The target was a minor tail protein from Gaiavirus, or possibly one domain of it, and the binder was a 125-residue nanobody. All structures were predictions, and each gain, loss or retention of binding was assessed by computation, not measured.

Target sequence: MRTRTLEVIAPITPDMEVDVLRWLNRESFEIMAEDRGLMVIDYIETELDPKTISRESRELMPDARWVEFKVVCKYQPEIEELLNQHLGRQDD

Starting nanobody sequence: EVQLVESGGGLVEAGGSLRLSCVASGLTSSRYNMAWFRQVPGQEREFVSHISAGGDLIYYADSVKGRFTISRDNAKNAMYLQMNELKPDDTAVYYCAARRATLLIYKDELFYDFWGQGTQVTVSS

Modelled complex:
Amino acid sequence: MRTRTLEVIAPITPDMEVDVLRWLNRESFEIMAEDRGLMVIDYIETELDPKTISRESRELMPDARWVEFKVVCKYQPEIEELLNQHLGRQDD
Amino acid sequence: EVQLVESGGGLVEAGGSLRLSCVASGLTSSRYNMAWFRQVPGQEREFVSHISAGGDLIYYADSVKGRFTISRDNAKNAMYLQMNELKPDDTAVYYCAARRATLLIYKDELFYDFWGQGTQVTVSS
Repeated sequence: MRTRTLEVIAPITPDMEVDVLRWLNRESFEIMAEDRGLMVIDYIETELDPKTISRESRELMPDARWVEFKVVCKYQPEIEELLNQHLGRQDD
Repeated sequence: EVQLVESGGGLVEAGGSLRLSCVASGLTSSRYNMAWFRQVPGQEREFVSHISAGGDLIYYADSVKGRFTISRDNAKNAMYLQMNELKPDDTAVYYCAARRATLLIYKDELFYDFWGQGTQVTVSS
């Protein structure tokens, strides 16, 4: 079994927090991962230091907190080729 | 048919600069988040930088922050990566990628639906 971590960063403003977290949760990421042959084994939310976000982005959304979602997955090595084929290649 | 075509790669000495371009066809770039990834043979594709459809939500991997600048020109359906202070560790094939716009910053290649064929960047010491 191999391990892969999927990472997403979201700006979360107080006005939008409930709506954002309705779609950014462990169960939603599990559905996405399972469609690709990945099994979620850990789910980590980390609030980022605003200084790691570009000035332009911070100015666009000054009242946002920035959360990184890390979805730790395991998968069989045999699916590596299928994952690579899925990733960004245009179908003929 | 969606196509992403990278250009601007090449051989450069350490400390030098290169500017990569990615031109899209078959999609309206203003509706897409775009990103640069890079890959060394035998390794996974590494996230480099992300830019939102509007061009103002930008994120860099720690390894390139302060040296690389991502930008886009939606009128030209193009995205760019200005690479300064290049190091031998920056040697890789650089790929552009696109996905339908959201407010999220996607750091994993699995989130992107369209990919270019890549452009080689080689940094000599």

The site centered on a target strand running from R4 to P11. Beside it lay a largely hydrophobic surface including L24 and M32, a helix bearing L87, and a region of helix and loop from K51 to M61, with W66 nearby. In the starting design, the nanobody's CDR3 lay along the strand, with binder I105 and K107 hydrogen bonding backbone to backbone with target I9 and E7. CDR2 faced the region around target S57.

Residues are numbered sequentially along each chain, not by an antibody scheme. All mutations were in the binder, and each mutant was built from and compared with the incumbent, the best design up to that point.

## Mutant 1: L110P

The CDR3 mutation L110P was predicted to be strongly deleterious. Binder L110 had rested against target R4, L6, R36, L83 and L87, bridging the start of the strand and the neighboring helices. The proline mutant could not be placed reliably on the target. Proline has less reach than leucine and restricts the backbone, so it may have both removed packing and distorted the loop.

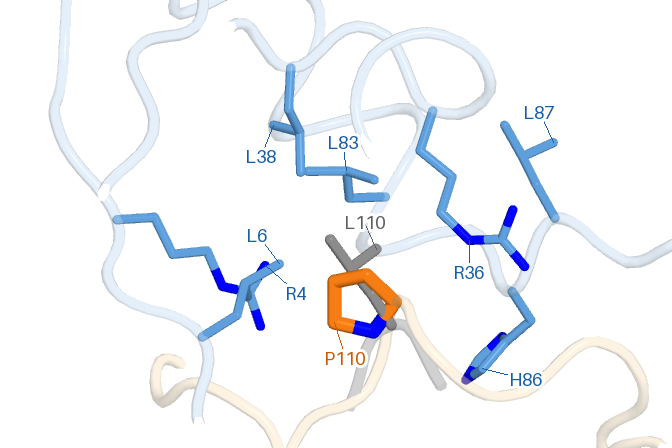
L110P near target R4, L6, R36, L83 and L87, with the old side chain in gray, the new one in orange and target residues in blue. The close-ups each come from a single predicted structure, whose polar contacts are dashed; a bond that most other predictions lack is treated as absent in the text.

## Mutant 2: Y59I

Y59I, in CDR2, lowered the predicted affinity. The tyrosine had lain against target I9 and I53, whereas isoleucine only grazed T52. Binder L57 also lost its contact with target W66, and binder W115 its contact with target L87. Hydrophobicity alone was apparently insufficient here, probably because the shorter, branched side chain could not span the distance covered by the ring.

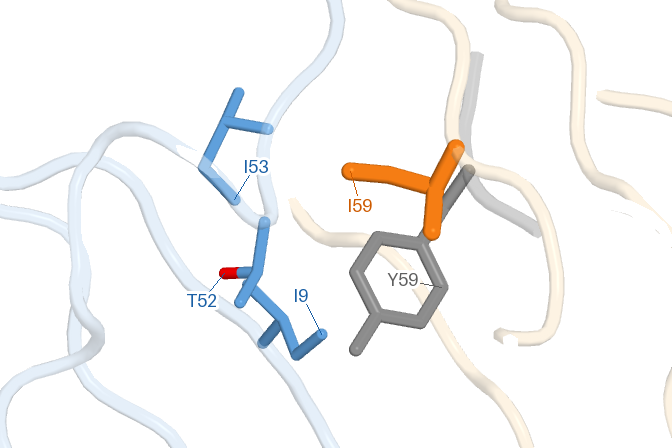
Y59I with target I9, T52 and I53.

## Mutant 3: E109V and L110W

With E109V and L110W together in CDR3, the nanobody was less likely to bind, by the model. Binder E109 had formed a salt bridge with target R4 and touched L87, while the uncharged valine made only marginal contact with R4 and L83. Tryptophan at 110 kept target L6 and R36 and added L38, but gave up R4, L83 and L87.

Binder R45 no longer sat close to the like-charged target R89, but any relief of repulsion did not offset the other changes. This mutant alone could not apportion the loss between its mutations.

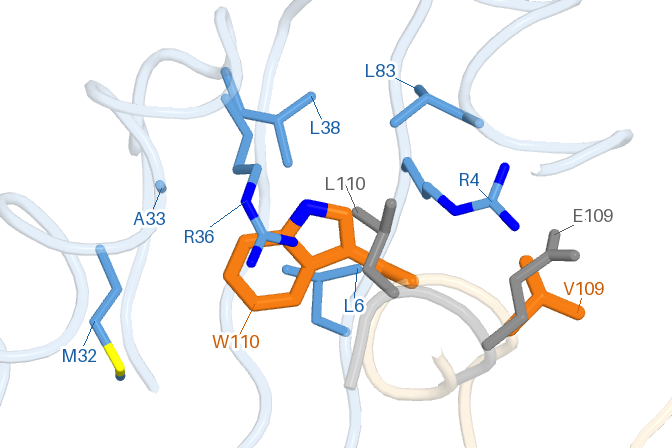
E109V and L110W with target R4, L6, R36, L38 and L83.

## Mutant 4: F114G

F114G, at the end of CDR3, was predicted to be neutral. Neither phenylalanine nor glycine held a persistent contact with the target, which is consistent with so large a side chain being removed to little effect. The mutation was not kept, and the starting design remained the incumbent.

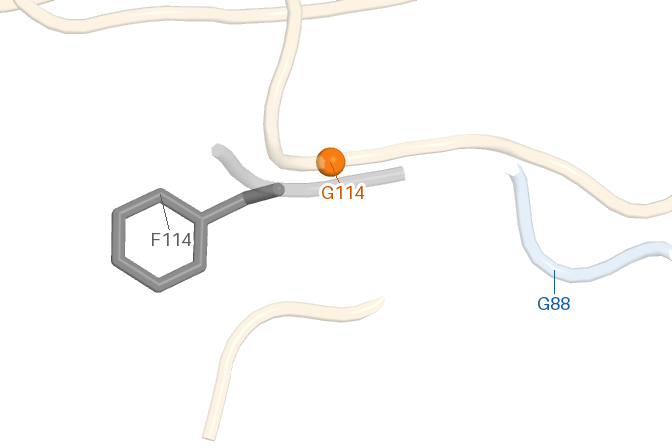
F114G with target G88.

## Mutant 5: Y106K

The CDR3 mutant Y106K scored far below the incumbent. Binder Y106 had covered target V8, between the binder residues that paired with the strand's backbone. With lysine there, the model found no dependable binding arrangement. A flexible, charged side chain was probably a poor substitute for a ring against valine, and the tyrosine may also have supported the shape of the loop.

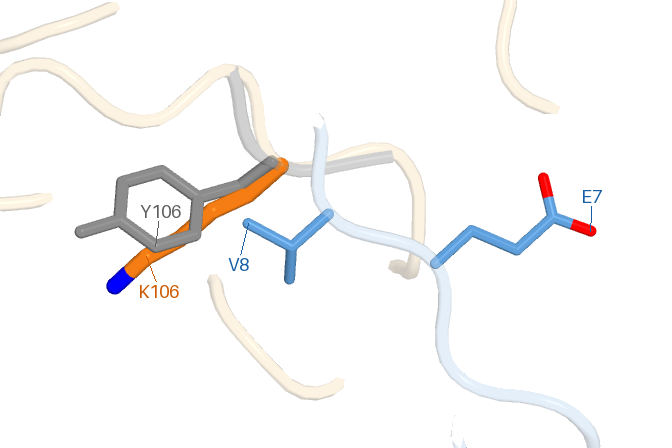
Y106K with target E7 and V8.

## Mutant 6: L104F

Predicted affinity rose with L104F in CDR3. The leucine had contacted target V8, A10 and L24. Phenylalanine retained these and extended to V20 and W23, on the helix beside the strand. The larger ring appeared to fill a hydrophobic recess that leucine had only partly occupied. This mutant became the incumbent.

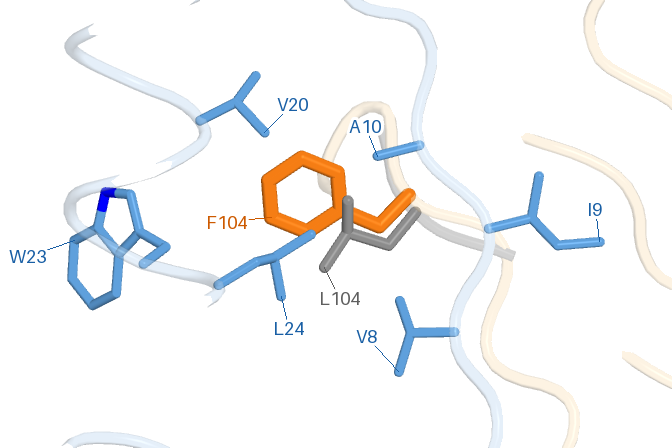
L104F with target V8, A10, V20, W23 and L24.

## Mutant 7: D108L

D108L, in CDR3, was computed to be highly unfavorable. Binder D108 had formed a salt bridge with target R4 while lying against L6, and the leucine mutant yielded no trustworthy complex. Although leucine might seem a match for target L6, it cannot pair with arginine. The result suggested that the carboxylate helped anchor this end of the loop.

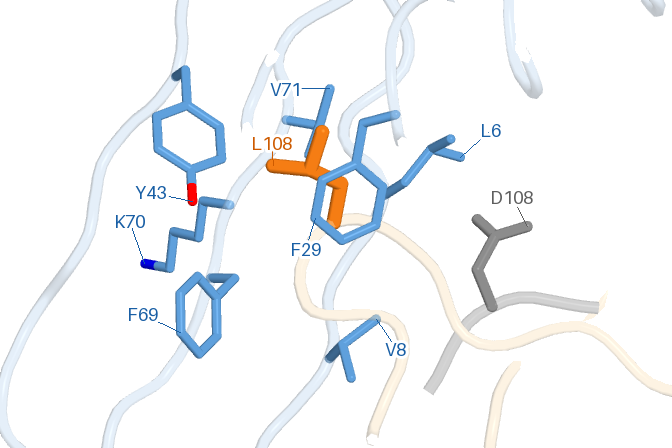
D108L, with the mutant laid onto the earlier design's pose, shown with target residues including L6, V8 and F29.

## Mutant 8: G55I

G55I, in CDR2, was predicted to be beneficial. Glycine had made no lasting contact, whereas isoleucine reached target M61. Binder D56 loosened its contact with target L60 at the same time. The new nonpolar contact with methionine presumably outweighed that loss, since aspartate is an indifferent partner for leucine. The incumbent now carried G55I and L104F.

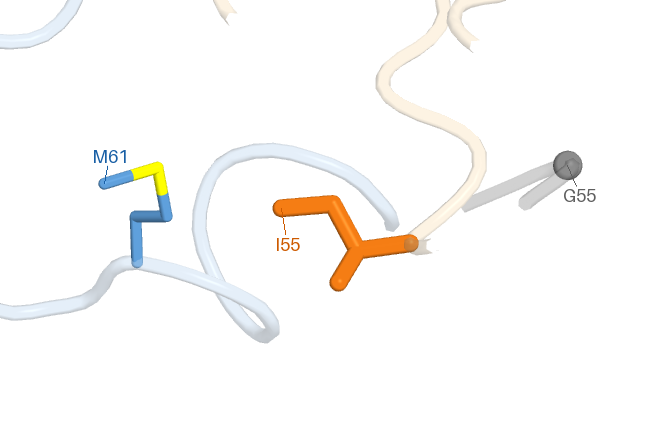
G55I with target M61, the old binder laid onto the new pose.

## Mutant 9: L57W

Predicted affinity fell sharply with the CDR2 mutation L57W. In the incumbent, binder L57 sat among target S57, L60, M61 and W66. Tryptophan gained P11 and kept the rest except L60, which binder I55 picked up instead. These modest changes in contacts did not explain the size of the drop. One possibility was that the bulky indole fitted poorly in a space suited to leucine.

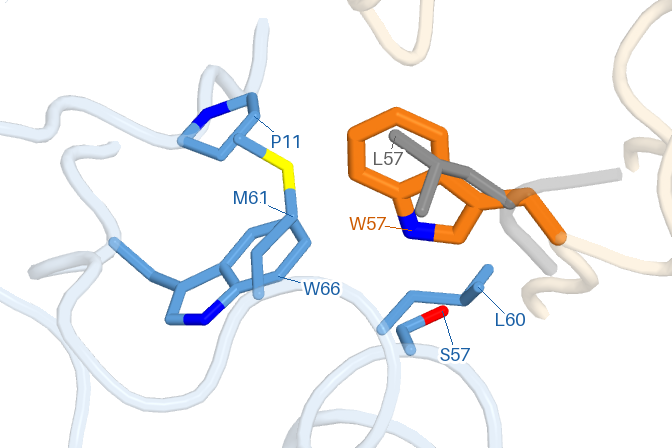
L57W with target P11, S57, L60, M61 and W66.

## Mutant 10: L110W

L110W, this time alone, scored below the incumbent. In this background the leucine touched target R4, L83 and L87. Tryptophan left all of them for L6, M32, R36 and L38, a shift resembling that in mutant 3. The ring thus found other partners but apparently could not replace leucine's fit against R4 and the L87 helix. L110W could have contributed to the earlier loss, although the effect of E109V remained unresolved.

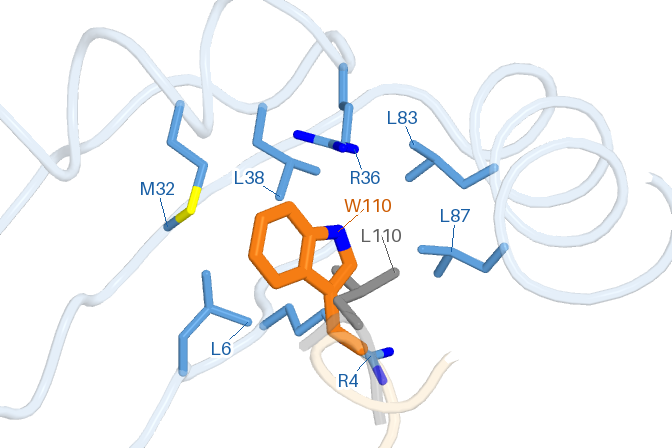
L110W with target R4, L6, M32, R36, L38, L83 and L87.

## Mutant 11: D108L

Introduced into the incumbent that now included G55I, D108L made the nanobody much less likely to bind, by the model. The aspartate had still been paired with target R4 and in contact with L6, and its replacement again left the position of the binder uncertain. The added CDR2 contact evidently did not compensate for this change in CDR3.

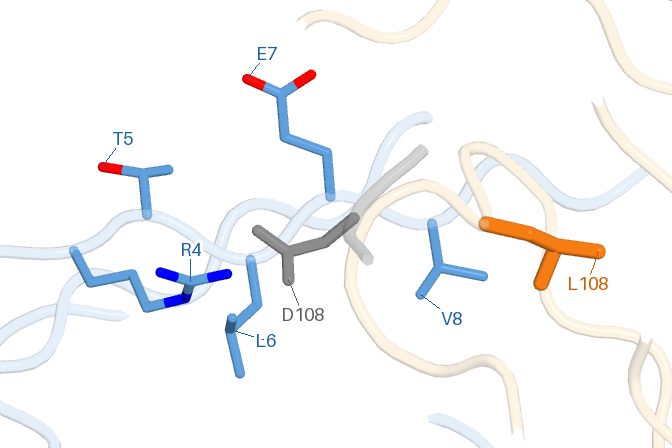
D108L, with the mutant laid onto the earlier design's pose, beside the target strand from R4 to V8.

## Mutant 12: L57T

The CDR2 mutation L57T was computed to be unfavorable. Threonine kept target W66 but lost S57, L60 and M61. Binder I55 gained a contact with target L60, while framework residue K65 lost its hydrogen bond to the backbone of target T52. The smaller, more polar side chain probably left the space underfilled. Together with L57W, this pointed to a preference for a medium-sized aliphatic residue.

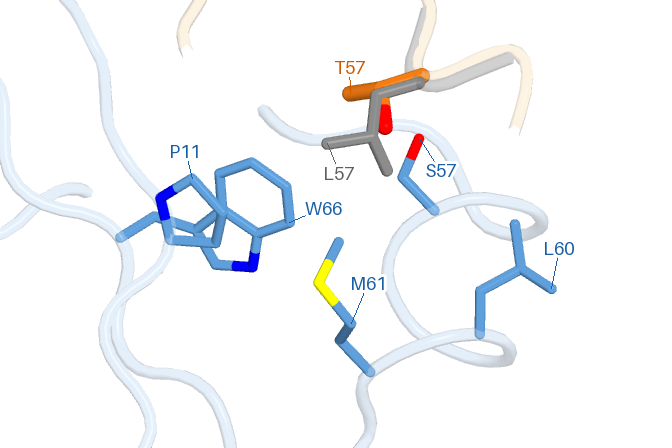
L57T with target P11, S57, L60, M61 and W66.

## Mutant 13: Y59K and F104N

Combining Y59K in CDR2 with F104N in CDR3 caused a steep fall in predicted affinity. Binder Y59 had contacted target I9 and I53, and binder F104 had occupied the recess formed by V8, A10, V20, W23 and L24. No reliable complex emerged for the double mutant. Each mutation put a charged or polar group where a ring had met hydrophobic surface, so either or both could have been responsible.

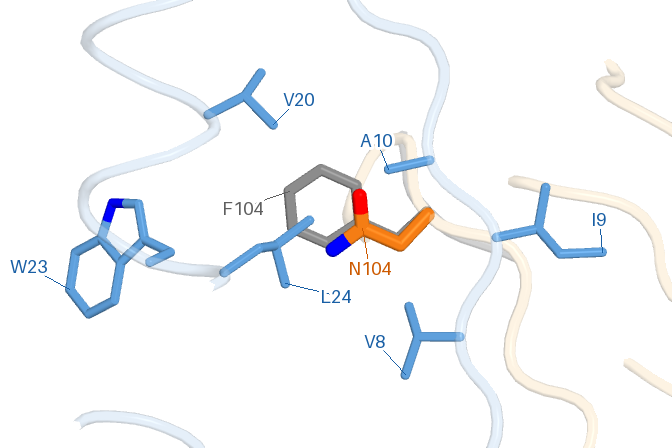
F104N with target V8, A10, V20, W23 and L24.

## Mutant 14: D56Y and F111Y

The mutant carrying D56Y in CDR2 and F111Y in CDR3 scored far below the incumbent. Binder position 56 stayed peripheral: aspartate had brushed target S57 and L60, and tyrosine brushed S54, E56 and S57. At binder position 111, tyrosine kept target L6, V8 and M32 but lost F29. Binder L57 also lost target M61, and the hydrogen bond from binder K65 to target T52 disappeared.

The added hydroxyl at 111 may have suited its nonpolar surroundings poorly, or the ring at 56 may have displaced CDR2. Neither mutation was tested alone.

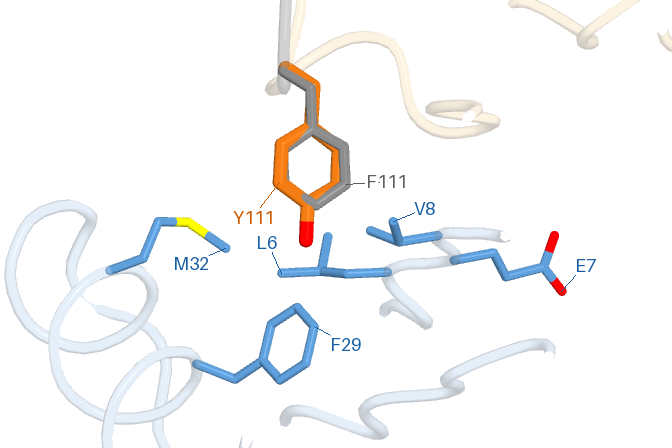
F111Y with target L6, V8, F29 and M32.

## Mutant 15: D108Y

D108Y was predicted to be severely deleterious. As with leucine at this CDR3 position, the model could not settle on a bound arrangement to replace the one in which aspartate met target R4 and L6. Tyrosine can hydrogen bond, but it is uncharged and much larger. The results at 108 were all consistent with a need for the salt bridge, though a need for a small side chain could not be excluded.

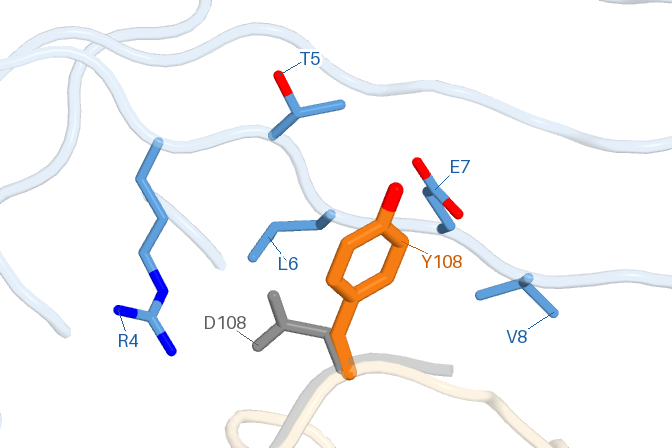
D108Y, with the mutant laid onto the earlier design's pose, beside the target strand from R4 to V8.

## Mutant 16: I105M

I105M, in CDR3, reduced the predicted affinity. Methionine preserved both the backbone hydrogen bonding and the side-chain contact with target I9, and it additionally reached W66. The contacts therefore did not account for the loss. Isoleucine is β-branched and favors an extended backbone, so it may have held the strand pairing more firmly than the flexible methionine.

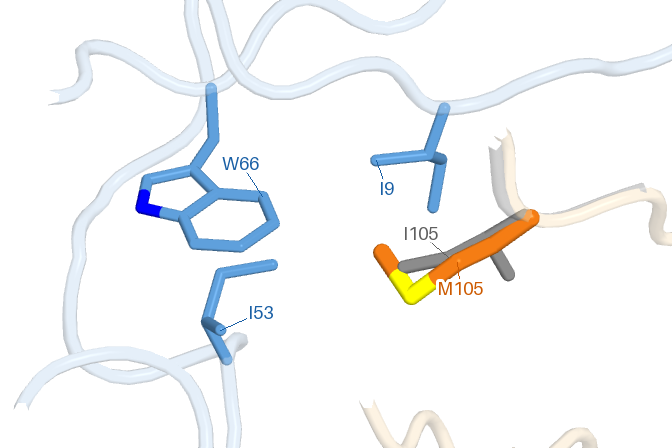
I105M with target I9, I53 and W66.

## Mutant 17: I58V and A101G

With I58V in CDR2 and A101G in CDR3, the nanobody was more likely to bind, by the model. Binder V58 made the same backbone hydrogen bonds to target S54 and S57 as isoleucine had, and position 101 had no steady contact before or after. The contacts offered no explanation, and neither mutation could be credited separately. The smaller residues may have let the loops settle more easily. Both were kept.

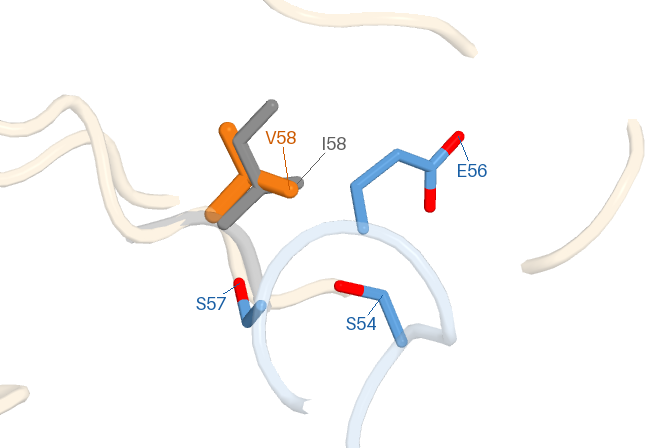
I58V with target S54, E56 and S57.

## Final design and requirements of the site

Mutant 17 was the best design overall. It carried G55I, I58V, A101G and L104F, scored far above the starting nanobody, and had a confidently predicted interface.

Final nanobody sequence: EVQLVESGGGLVEAGGSLRLSCVASGLTSSRYNMAWFRQVPGQEREFVSHISAGIDLVYYADSVKGRFTISRDNAKNAMYLQMNELKPDDTAVYYCAARRGTLFIYKDELFYDFWGQGTQVTVSS

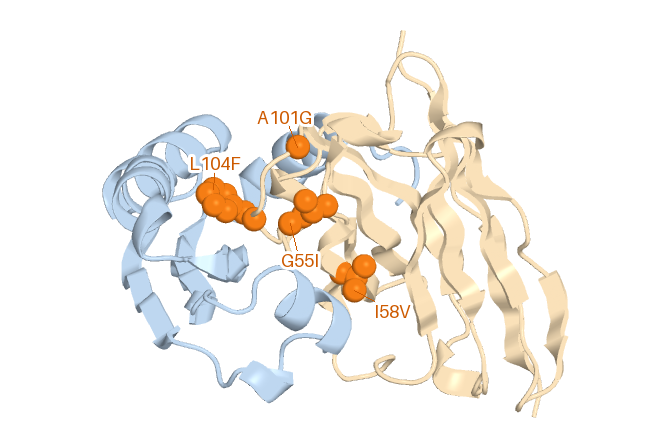
The whole final complex, with the target in pale blue, the binder in pale orange and the side chains that differ from the start as orange spheres.

The predictions favored a CDR3 that paired with the target strand through the backbones of binder I105 and K107, with isoleucine preferred to methionine at 105. Aromatic side chains covered the adjacent hydrophobic surface: binder F104 in the recess by target V20, W23 and L24, Y106 on target V8, and F111 against target L6, V8, F29 and M32. Leucine was preferred at binder position 110, between target R4 and L87.

Complementary charges accompanied this packing. Binder D108 paired with target R4, and every replacement tried was strongly disfavored. In the final model, binder E109 also formed salt bridges with target R4 and R89, and binder K107 with target E7 and E68, although their individual contributions were not isolated.

In CDR2, the predictions favored isoleucine at 55 against target M61, leucine at 57 among target L60, M61 and W66, and tyrosine at 59 against target I9 and I53. Binder position 58 bonded to target S54 and S57 through its backbone.

The changes to avoid, by the model, were large uncharged residues at 108, proline or tryptophan at 110, a much larger or a smaller polar residue at 57, and charged or polar replacements for the aromatic rings facing the target. Added bulk was predicted to help at 55 and 104, where it reached further nonpolar surface while giving up none of that residue's existing contacts.